The target is a DUF2384 domain-containing protein from a Gammaproteobacteria bacterium.

Target sequence: MVFKINKPFESERKISQSVIQVIELLGMYNAELARILGQQCGDIGELTSGQRCIKRGSNAWHQAALFIETYHLLFDYFDADSVAMYHWMRAHNKHLKGTPHLLIVDDNKLQSIHDYLCQLNQQKSQQADR

Starting nanobody, numbered sequentially along its chain: QVQLQESGGGLVQAGGSLRLSCAASGRTKGFLQMAWFRQTPGKEREFVAAIRLYIDPPLYADSVKGRLTISRGNAKNTVSLQMNVLKPDDTAVYYCAAAYGSSLTNPDYWGQGTQVTVSS

A model of the two together, with the target as the first chain:
């Protein structure tokens, strides 16, 4: 089951909770979140326990916001089909020349995946208008 | 099909306030951001403000910074423009726009516009 996160950027606590929720909804691990946010494994433990929040204006804030936005673009593209979303993230993509999940976690390509999903949503809407 | 409907325009005295709203309907999934533009007769349409649906802060044109505030509306796919300390120079037709991409040079959809007139 997947859902859109309500007001994820409302506060430092809300974005912190929201990005952890996105990881869970996509079936990913805390260690992968650490790589996405550019943080150490120890730092992520404090985040997931609620001891720390992602600070506004930090690189972690930018990455978390971008990741949450990417999740919502994926959600919209697949019309909330959690199985399709899961498989798309983990299948080789010819246009991206790699697996979206691994490109985001291992290759620092979150912005690229985000932009590609913007294109997919635009194309889907334009095709439906024809 | 996507339609953008502006509302809230009208006549107001200088120094006054006005709140514009824009509602998007139809096939609205996947929008990245919504924005306001304005146009005076004989001039090109100019950017006023934009809001990403999920990333803060909003973006503003320098000429309106501190006086105009774009925000997400209570209803889904709705944005508002709170216009304070209005000047005669703010007189224009205000257009709502929506885009799938991060560039606002060529938004994907436009509303019909709502007239704002600021009298001295």
């Amino acid at each position: 089951m997947v859902f859109k996160i309500n007001k994820p950027f409302e506060s430092e606590r809300k974005i912190s909770q929201s990005v952890i929720q996105v990881i869970e909804l996509l079936g990913m691990y805390n260690a992968e979140l650490a790589r996405i946010l550019g943080q150490q494994c120890g730092d992520i433990g404090e985040l997931t326990s609620g001891q720390r929040c992602i600070k506004r204006g930090s690189n972690a804030w930018h990455q978390a916001a971008l990741f949450i936005e990417t999740y919502h673009l994926l959600f919209d593209y697949f019309d909330a089909d959690s199985v399709a979303m899961y498989h798309w993230m983990r299948a080789h993509n010819k246009h991206l020349k790699g697996t979206p999940h691994l490109l985001i976690v291992d290759d620092n390509k979150l912005q690229s995946i985000h932009d590609y999903l913007c294109q997919l949503n635009q194309q889907k809407s334009q095709q439906a208008d024809r | 099909q996507v339609q953008l409907q502006e509302s809230g325009g009208g006549l107001v005295q200088a120094g006054g306030s006005l709140r514009l709203s824009c509602a998007a309907s139809g096939r609205t999934k996947g929008f990245l951001q919504m924005a306001w533009f304005r146009q005076t007769p004989g001039k090109e349409r100019e950017f006023v403000a934009a809001i990403r649906l999920y990333i803060d802060p909003p973006l503003y044109a320098d000429s309106v910074k501190g006086r105009l505030t774009i925000s997400r509306g209570n209803a889904k796919n709705t944005v508002s423009l709170q216009m304070n300390v209005l000047k005669p120079d703010d007189t224009a037709v205000y257009y709502c726009a929506a885009a799938y991409g991060s560039s606002l040079t060529n938004p994907d959809y436009w509303g019909q516009g709502t007239q704002v007139t600021v009298s001295s």

All structures and binding outcomes here are computed predictions, not measurements.

The binder's P107, in CDR3, has no steady contact with the target. Does P107M bring stronger predicted binding than the reference, meaning the best design so far, here the starting nanobody? No, predicted binding weakens sharply, and the variant cannot be placed on the target with confidence. Contacts do not explain this, though proline's rigid ring may help shape the loop.

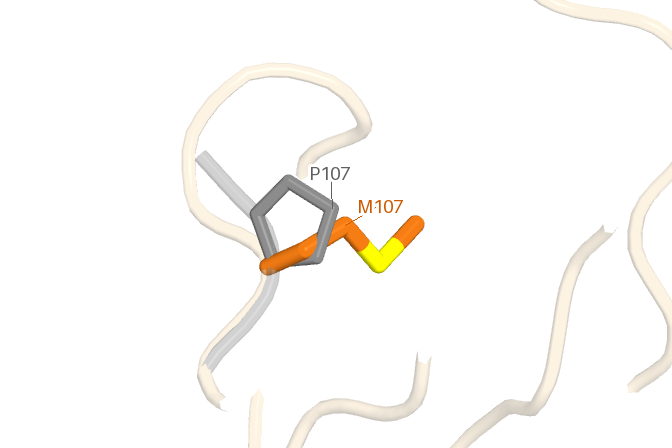
The binder's P107M site, with the old side chain gray and the new one orange; target residues, blue in the close-ups, are too distant to appear. Each close-up shows one of several predicted models, with close polar atoms joined by dashes; a bond that most other predictions lack is treated as absent in the text.

The binder's I55, in CDR2, also lacks a steady partner. Where does I55H belong: stronger binder, weaker binder or no change? It is predicted to be a much weaker binder, with no reliable bound arrangement. The nearby target surface includes the nonpolar P8, F9, A65 and I68, which may suit isoleucine better than a polar ring.

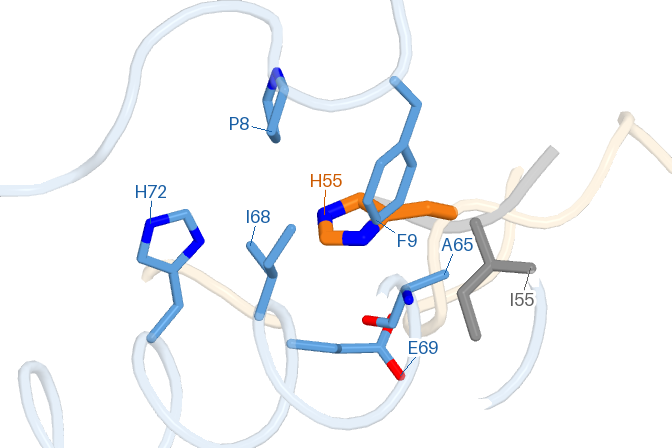
The binder's I55H beside target residues P8, F9, A65, I68, E69 and H72.

In the binder, R52 of CDR2 forms a salt bridge with the target's E69, and D108 of CDR3 hydrogen-bonds to the target's Q122. Is R52E+D108T a good idea or a bad one for binding? A bad one, by prediction: binding drops steeply, and no convincing complex forms. Glutamate would put a negative charge against E69, a plausible cause, although the two substitutions are not tested separately.

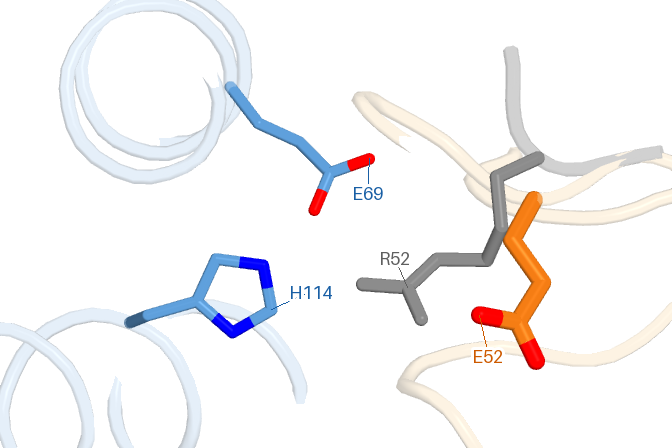
The binder's R52E with target residues E69 and H114.

The binder's R27, in CDR1, rests against the target's A128, hydrogen-bonds to its backbone and pairs with the target's D129, while R52 bridges to E69. Does R27Y+R52K show enhanced affinity over the reference? No, predicted affinity is greatly diminished, and the binder's placement becomes uncertain. Tyrosine cannot form a salt bridge, and lysine keeps the charge but lacks arginine's reach and broad hydrogen-bonding tip. Either could matter.

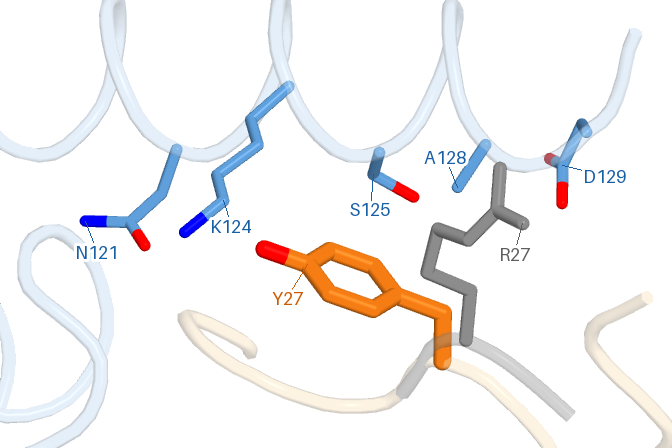
The binder's R27Y near target residues N121, K124, S125, A128 and D129.

The binder's L32, in CDR1, nestles against the target's E69, H114 and C118, and its D56, in CDR2, forms a salt bridge with the target's R56. Would L32F+D56E be a stronger or a weaker candidate? Far weaker, the prediction suggests, with no dependable fit to the target. Both substitutions keep their chemical class while adding size, so crowding is a possible reason.

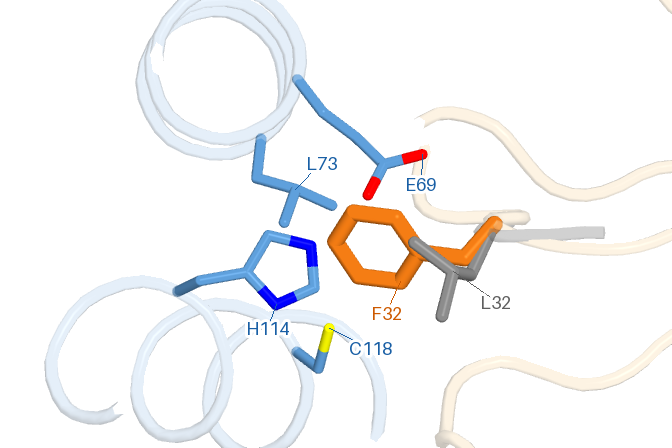
The binder's L32F among target residues E69, L73, H114 and C118.

Return to the binder's D108 and its hydrogen bond to the target's Q122. Does D108A bring about stronger binding than the reference? Yes, stronger binding is predicted, and this variant becomes the reference. A108 has no steady target contact. Elsewhere, the binder's I55 settles against the target's A65, and its D56 loses the salt bridge to the target's R56. Perhaps holding a charged aspartate partly away from water costs more than its hydrogen bond repays.

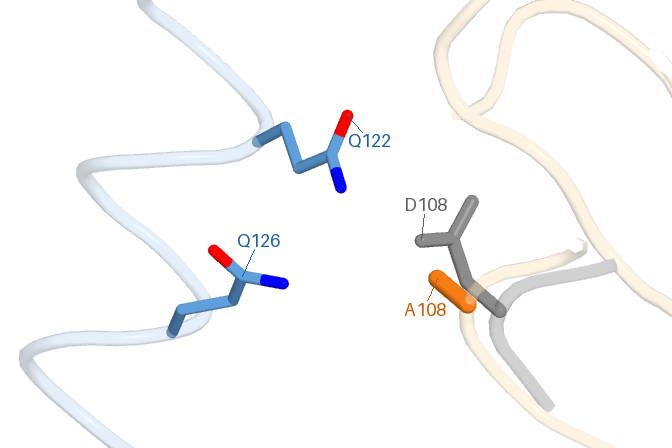
The binder's D108A with target residues Q122 and Q126.

The binder's I55 now lies against the target's F9, A65 and E69. Its Y100, in CDR3, lies along the target's N121, Q122 and S125, hydrogen-bonding to the last. Is I55A+Y100F a stronger binder, a weaker one or unchanged? It is computed to be much weaker, and no trustworthy complex emerges. Alanine removes most of a nonpolar side chain and phenylalanine removes the bonding hydroxyl, so either loss, or both, may be responsible.

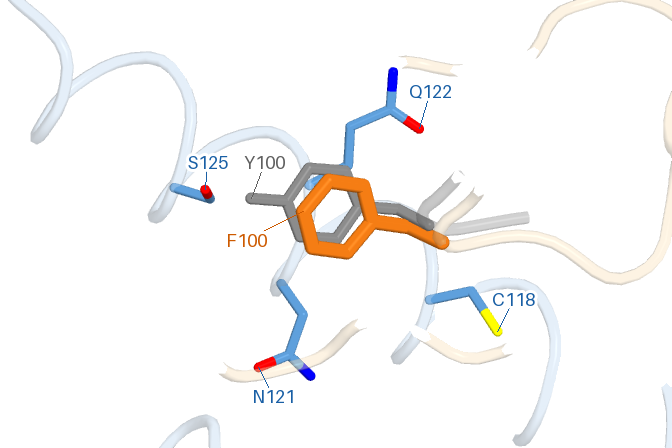
The binder's Y100F beside target residues C118, N121, Q122 and S125.

The binder's S102, in CDR3, makes no lasting contact with the target. So, S102K: good idea or bad idea for binding? Good idea, as predicted affinity rises, and S102K joins D108A in the reference. K102 forms a salt bridge with the target's D115. The long, positive lysine apparently reaches a helix-borne negative charge that the short, neutral serine leaves unused.

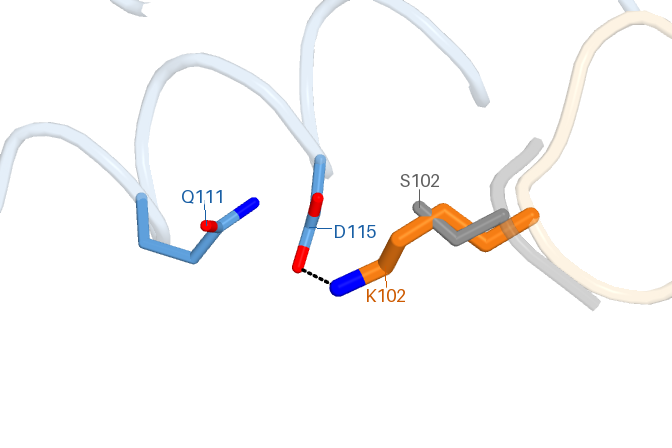
The binder's S102K with target residues Q111 and D115.

The binder's R27 still touches the target's A128 and pairs with D129, while its Y100 keeps the contacts with the target's N121, Q122 and S125. Does R27N+Y100L show enhanced affinity? No, modelled affinity is heavily diminished, with no clear way for the variant to sit on the target. Asparagine gives up the charge, and leucine gives up both ring and hydroxyl. Both losses could contribute, but their shares are unknown.

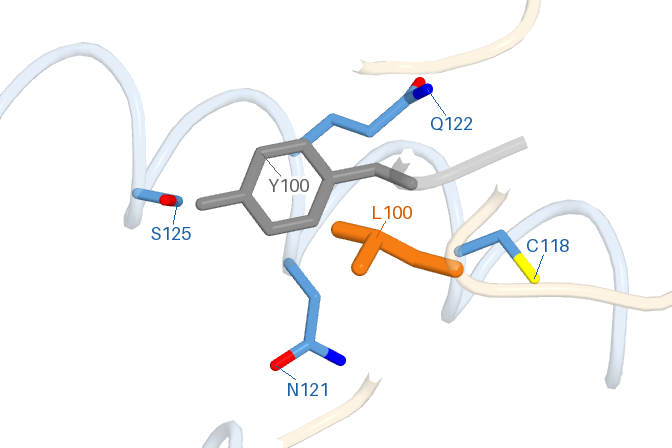
The binder's Y100L alongside target residues C118, N121, Q122 and S125.

In the binder's CDR2, R52 pairs with the target's E69, and I55 meets the target's F9, A65, L66 and E69. Would R52P+I55F be a stronger or a weaker candidate? Much weaker, it seems from the prediction, which leaves the complex unresolved. Proline removes the salt bridge and constrains the backbone, while phenylalanine may be too bulky for the space isoleucine occupies.

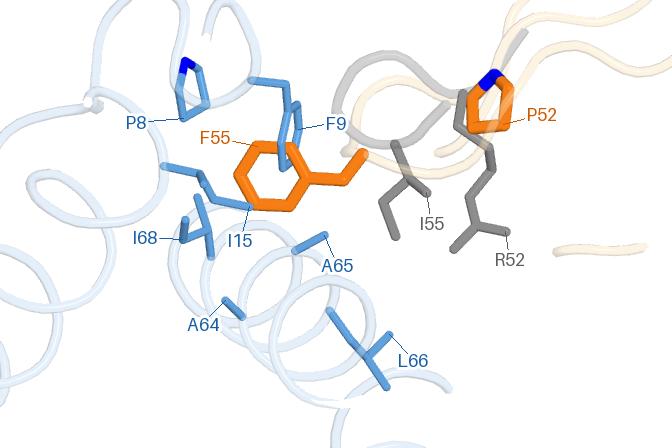
The binder's R52P+I55F with target residues including P8, F9, A65, L66 and I68.

The backbone of the binder's G30, in CDR1, hydrogen-bonds to the target's D76, and the binder's Y54, in CDR2, leans on the target's F9, E69 and H72. Does G30A+Y54G bring about stronger binding? No, computed binding weakens greatly, and no credible bound position is found. Losing the whole aromatic side chain could leave a gap, and alanine may resist a backbone shape that glycine allows.

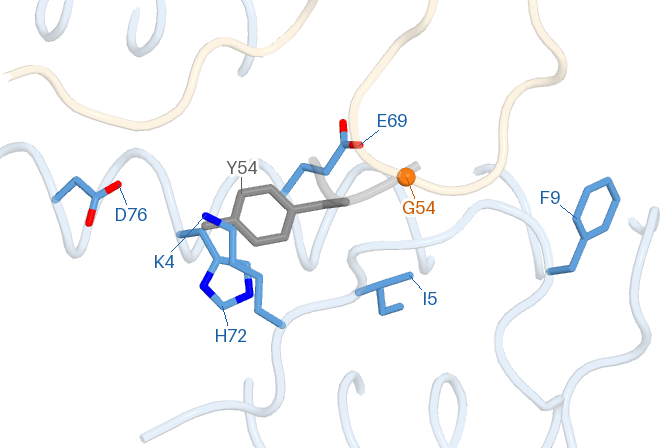
The binder's Y54G near target residues including F9, E69, H72 and D76.

The binder's A108 has no steady partner on the target. Which bin does A108N fall into: stronger, weaker or no change? Weaker, by prediction, so the reference keeps alanine. N108 only grazes the target's Q122. A polar amide that finds no firm hydrogen bond may be a poor trade in this setting, though such a faint contact explains little.

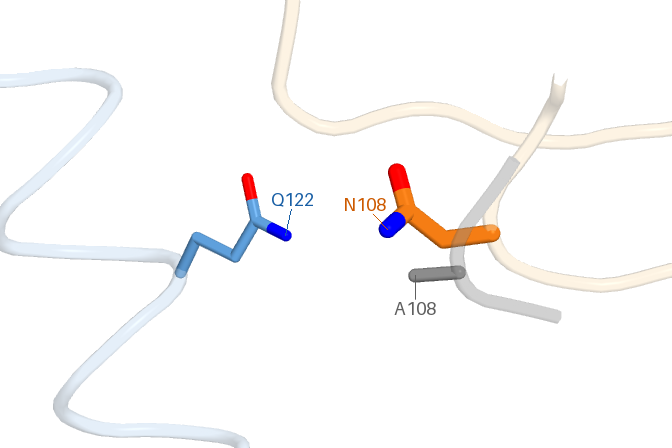
The binder's A108N with target residue Q122.

Neither the binder's F31, in CDR1, nor its A108 holds a steady target contact. Is F31L+A108N a good idea or a bad one? A good one: predicted affinity rises, and both substitutions enter the reference.

L31 makes no steady contact either, and N108 again just brushes the target's Q122. Elsewhere, the binder's Y54 trades contacts with the target's F9 and E69 for a hydrogen bond to D76, and the binder's L32 reaches the target's L73. The target's D129 gains a hydrogen bond from the backbone of the binder's Q1 and loses its salt bridge with the binder's R27. Because A108N alone does worse against the same reference, the gain points to F31L, at least alongside N108. It may act indirectly, by letting the loops settle differently.

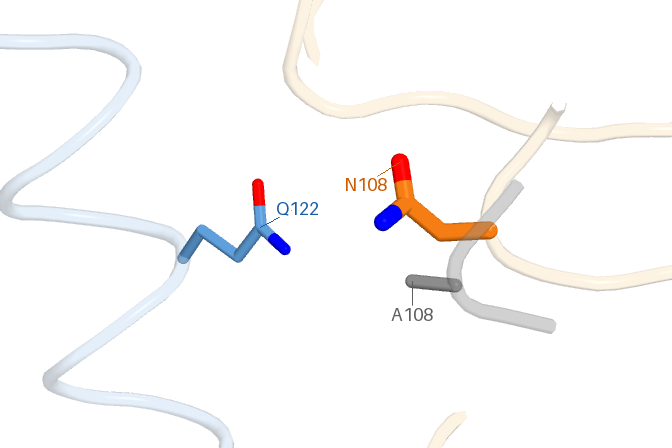
The A108N site of the binder's F31L+A108N variant, with target residue Q122.

The binder's N106, in CDR3, does not steadily touch the target. Does N106K show enhanced affinity over the reference? No, predicted affinity is diminished, and asparagine stays. K106 finds no partner, while the binder's Y54 regains the target's E69 and its L32 loses the target's L73. These shifts do not clearly explain the result, but unlike K102, this lysine adds a charge without a salt bridge to the target.

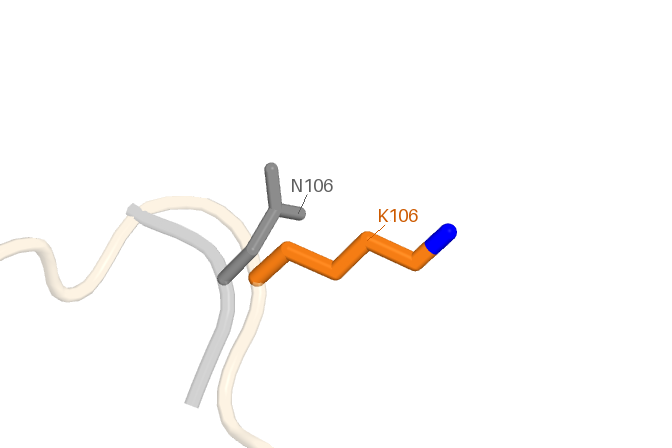
The binder's N106K, with no target residue near enough to be drawn.

The binder's G30 backbone and its Y54 now both hydrogen-bond to the target's D76, and Y54 also rests on the target's H72. Would G30H+Y54F be a stronger or a weaker candidate? Far weaker, the prediction indicates, with no settled placement on the target. Phenylalanine lacks tyrosine's hydroxyl, and histidine may crowd or bend CDR1, so both links to D76 could suffer.

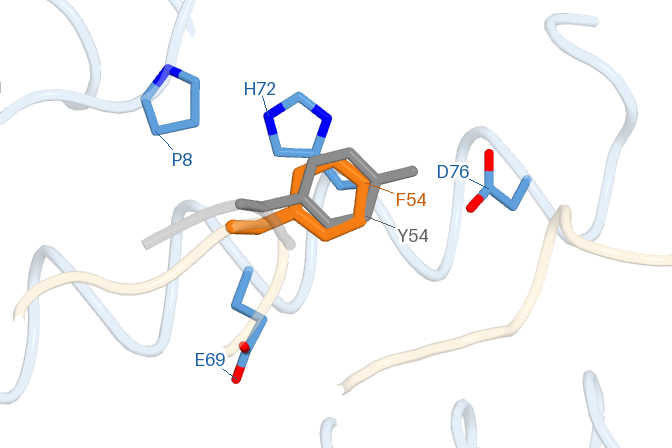
The binder's Y54F with target residues P8, E69, H72 and D76.

The binder's P57, in CDR2, and T105, in CDR3, both lack steady target contacts. Does P57L+T105S bring about stronger binding than the reference? Yes, stronger binding is predicted, and both substitutions are kept.

L57 lies against the target's W61, while S105 has no steady partner. The binder's Y54 gains packing against the target's L73 and D76, and its I55 reaches the target's P8. In exchange, the binder's G30 loses its bond to D76, and its L32 leaves the target's E69 and L73. Leucine covering a tryptophan ring is a plausible source of the gain, though no variant separates it from T105S.

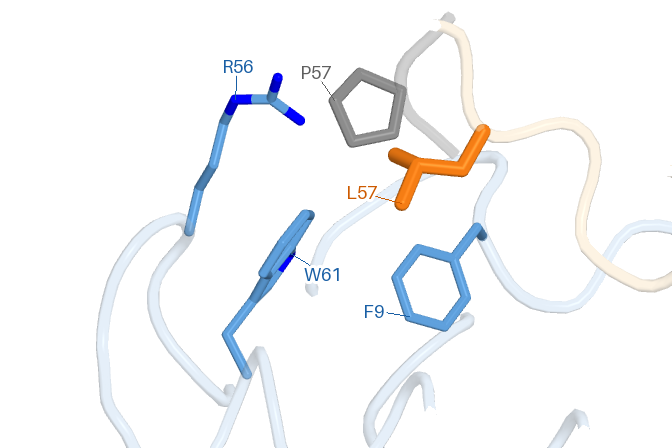
The binder's P57L with target residues F9, R56 and W61.

The best design overall carries F31L+P57L+S102K+T105S+D108N and is predicted to bind far better than the starting nanobody, with a confidently modelled interface.

Final sequence: QVQLQESGGGLVQAGGSLRLSCAASGRTKGLLQMAWFRQTPGKEREFVAAIRLYIDLPLYADSVKGRLTISRGNAKNTVSLQMNVLKPDDTAVYYCAAAYGKSLSNPNYWGQGTQVTVSS

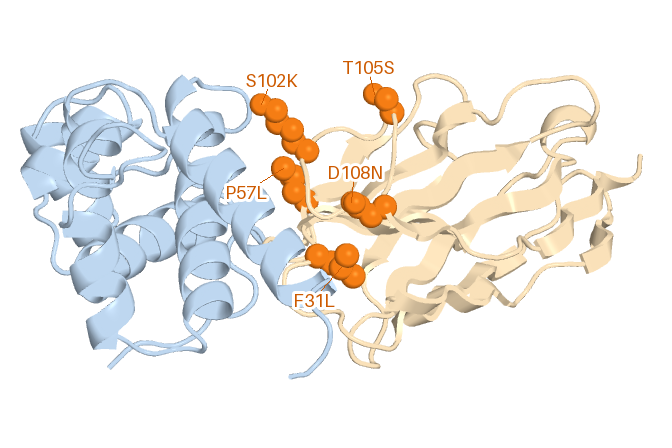
The whole final complex, with the target pale blue, the binder pale orange and the side chains that differ from the start as orange spheres.

What, then, does this target want from a binder? The predictions favor positive side chains facing its acidic residues: the binder's R27, K29, R52 and K102 pair with the target's D129, D79, E69 and D115, respectively, in the final complex. Of these, only K102 has its benefit shown by a lone substitution.

They also favor medium-sized aliphatic side chains, with the binder's L32 on the target's H114 and C118, I55 on the target patch of P8, F9, A65, I68 and E69, and L57 on the target's W61. Tyrosines supply broader surfaces, the binder's Y54 against the target's H72, L73 and D76, with a hydrogen bond to the last, and Y100 against the target's Q122 and S125. Leucine at binder position 31 seems to help indirectly, and an uncharged residue appears preferable at 108.

The predictions argue against histidine at binder position 55, an unpaired lysine at 106 and methionine in place of P107. They also counsel caution over replacing the binder's R27, G30, L32, R52, Y54 or Y100, or resizing I55, although that evidence comes entirely from paired substitutions.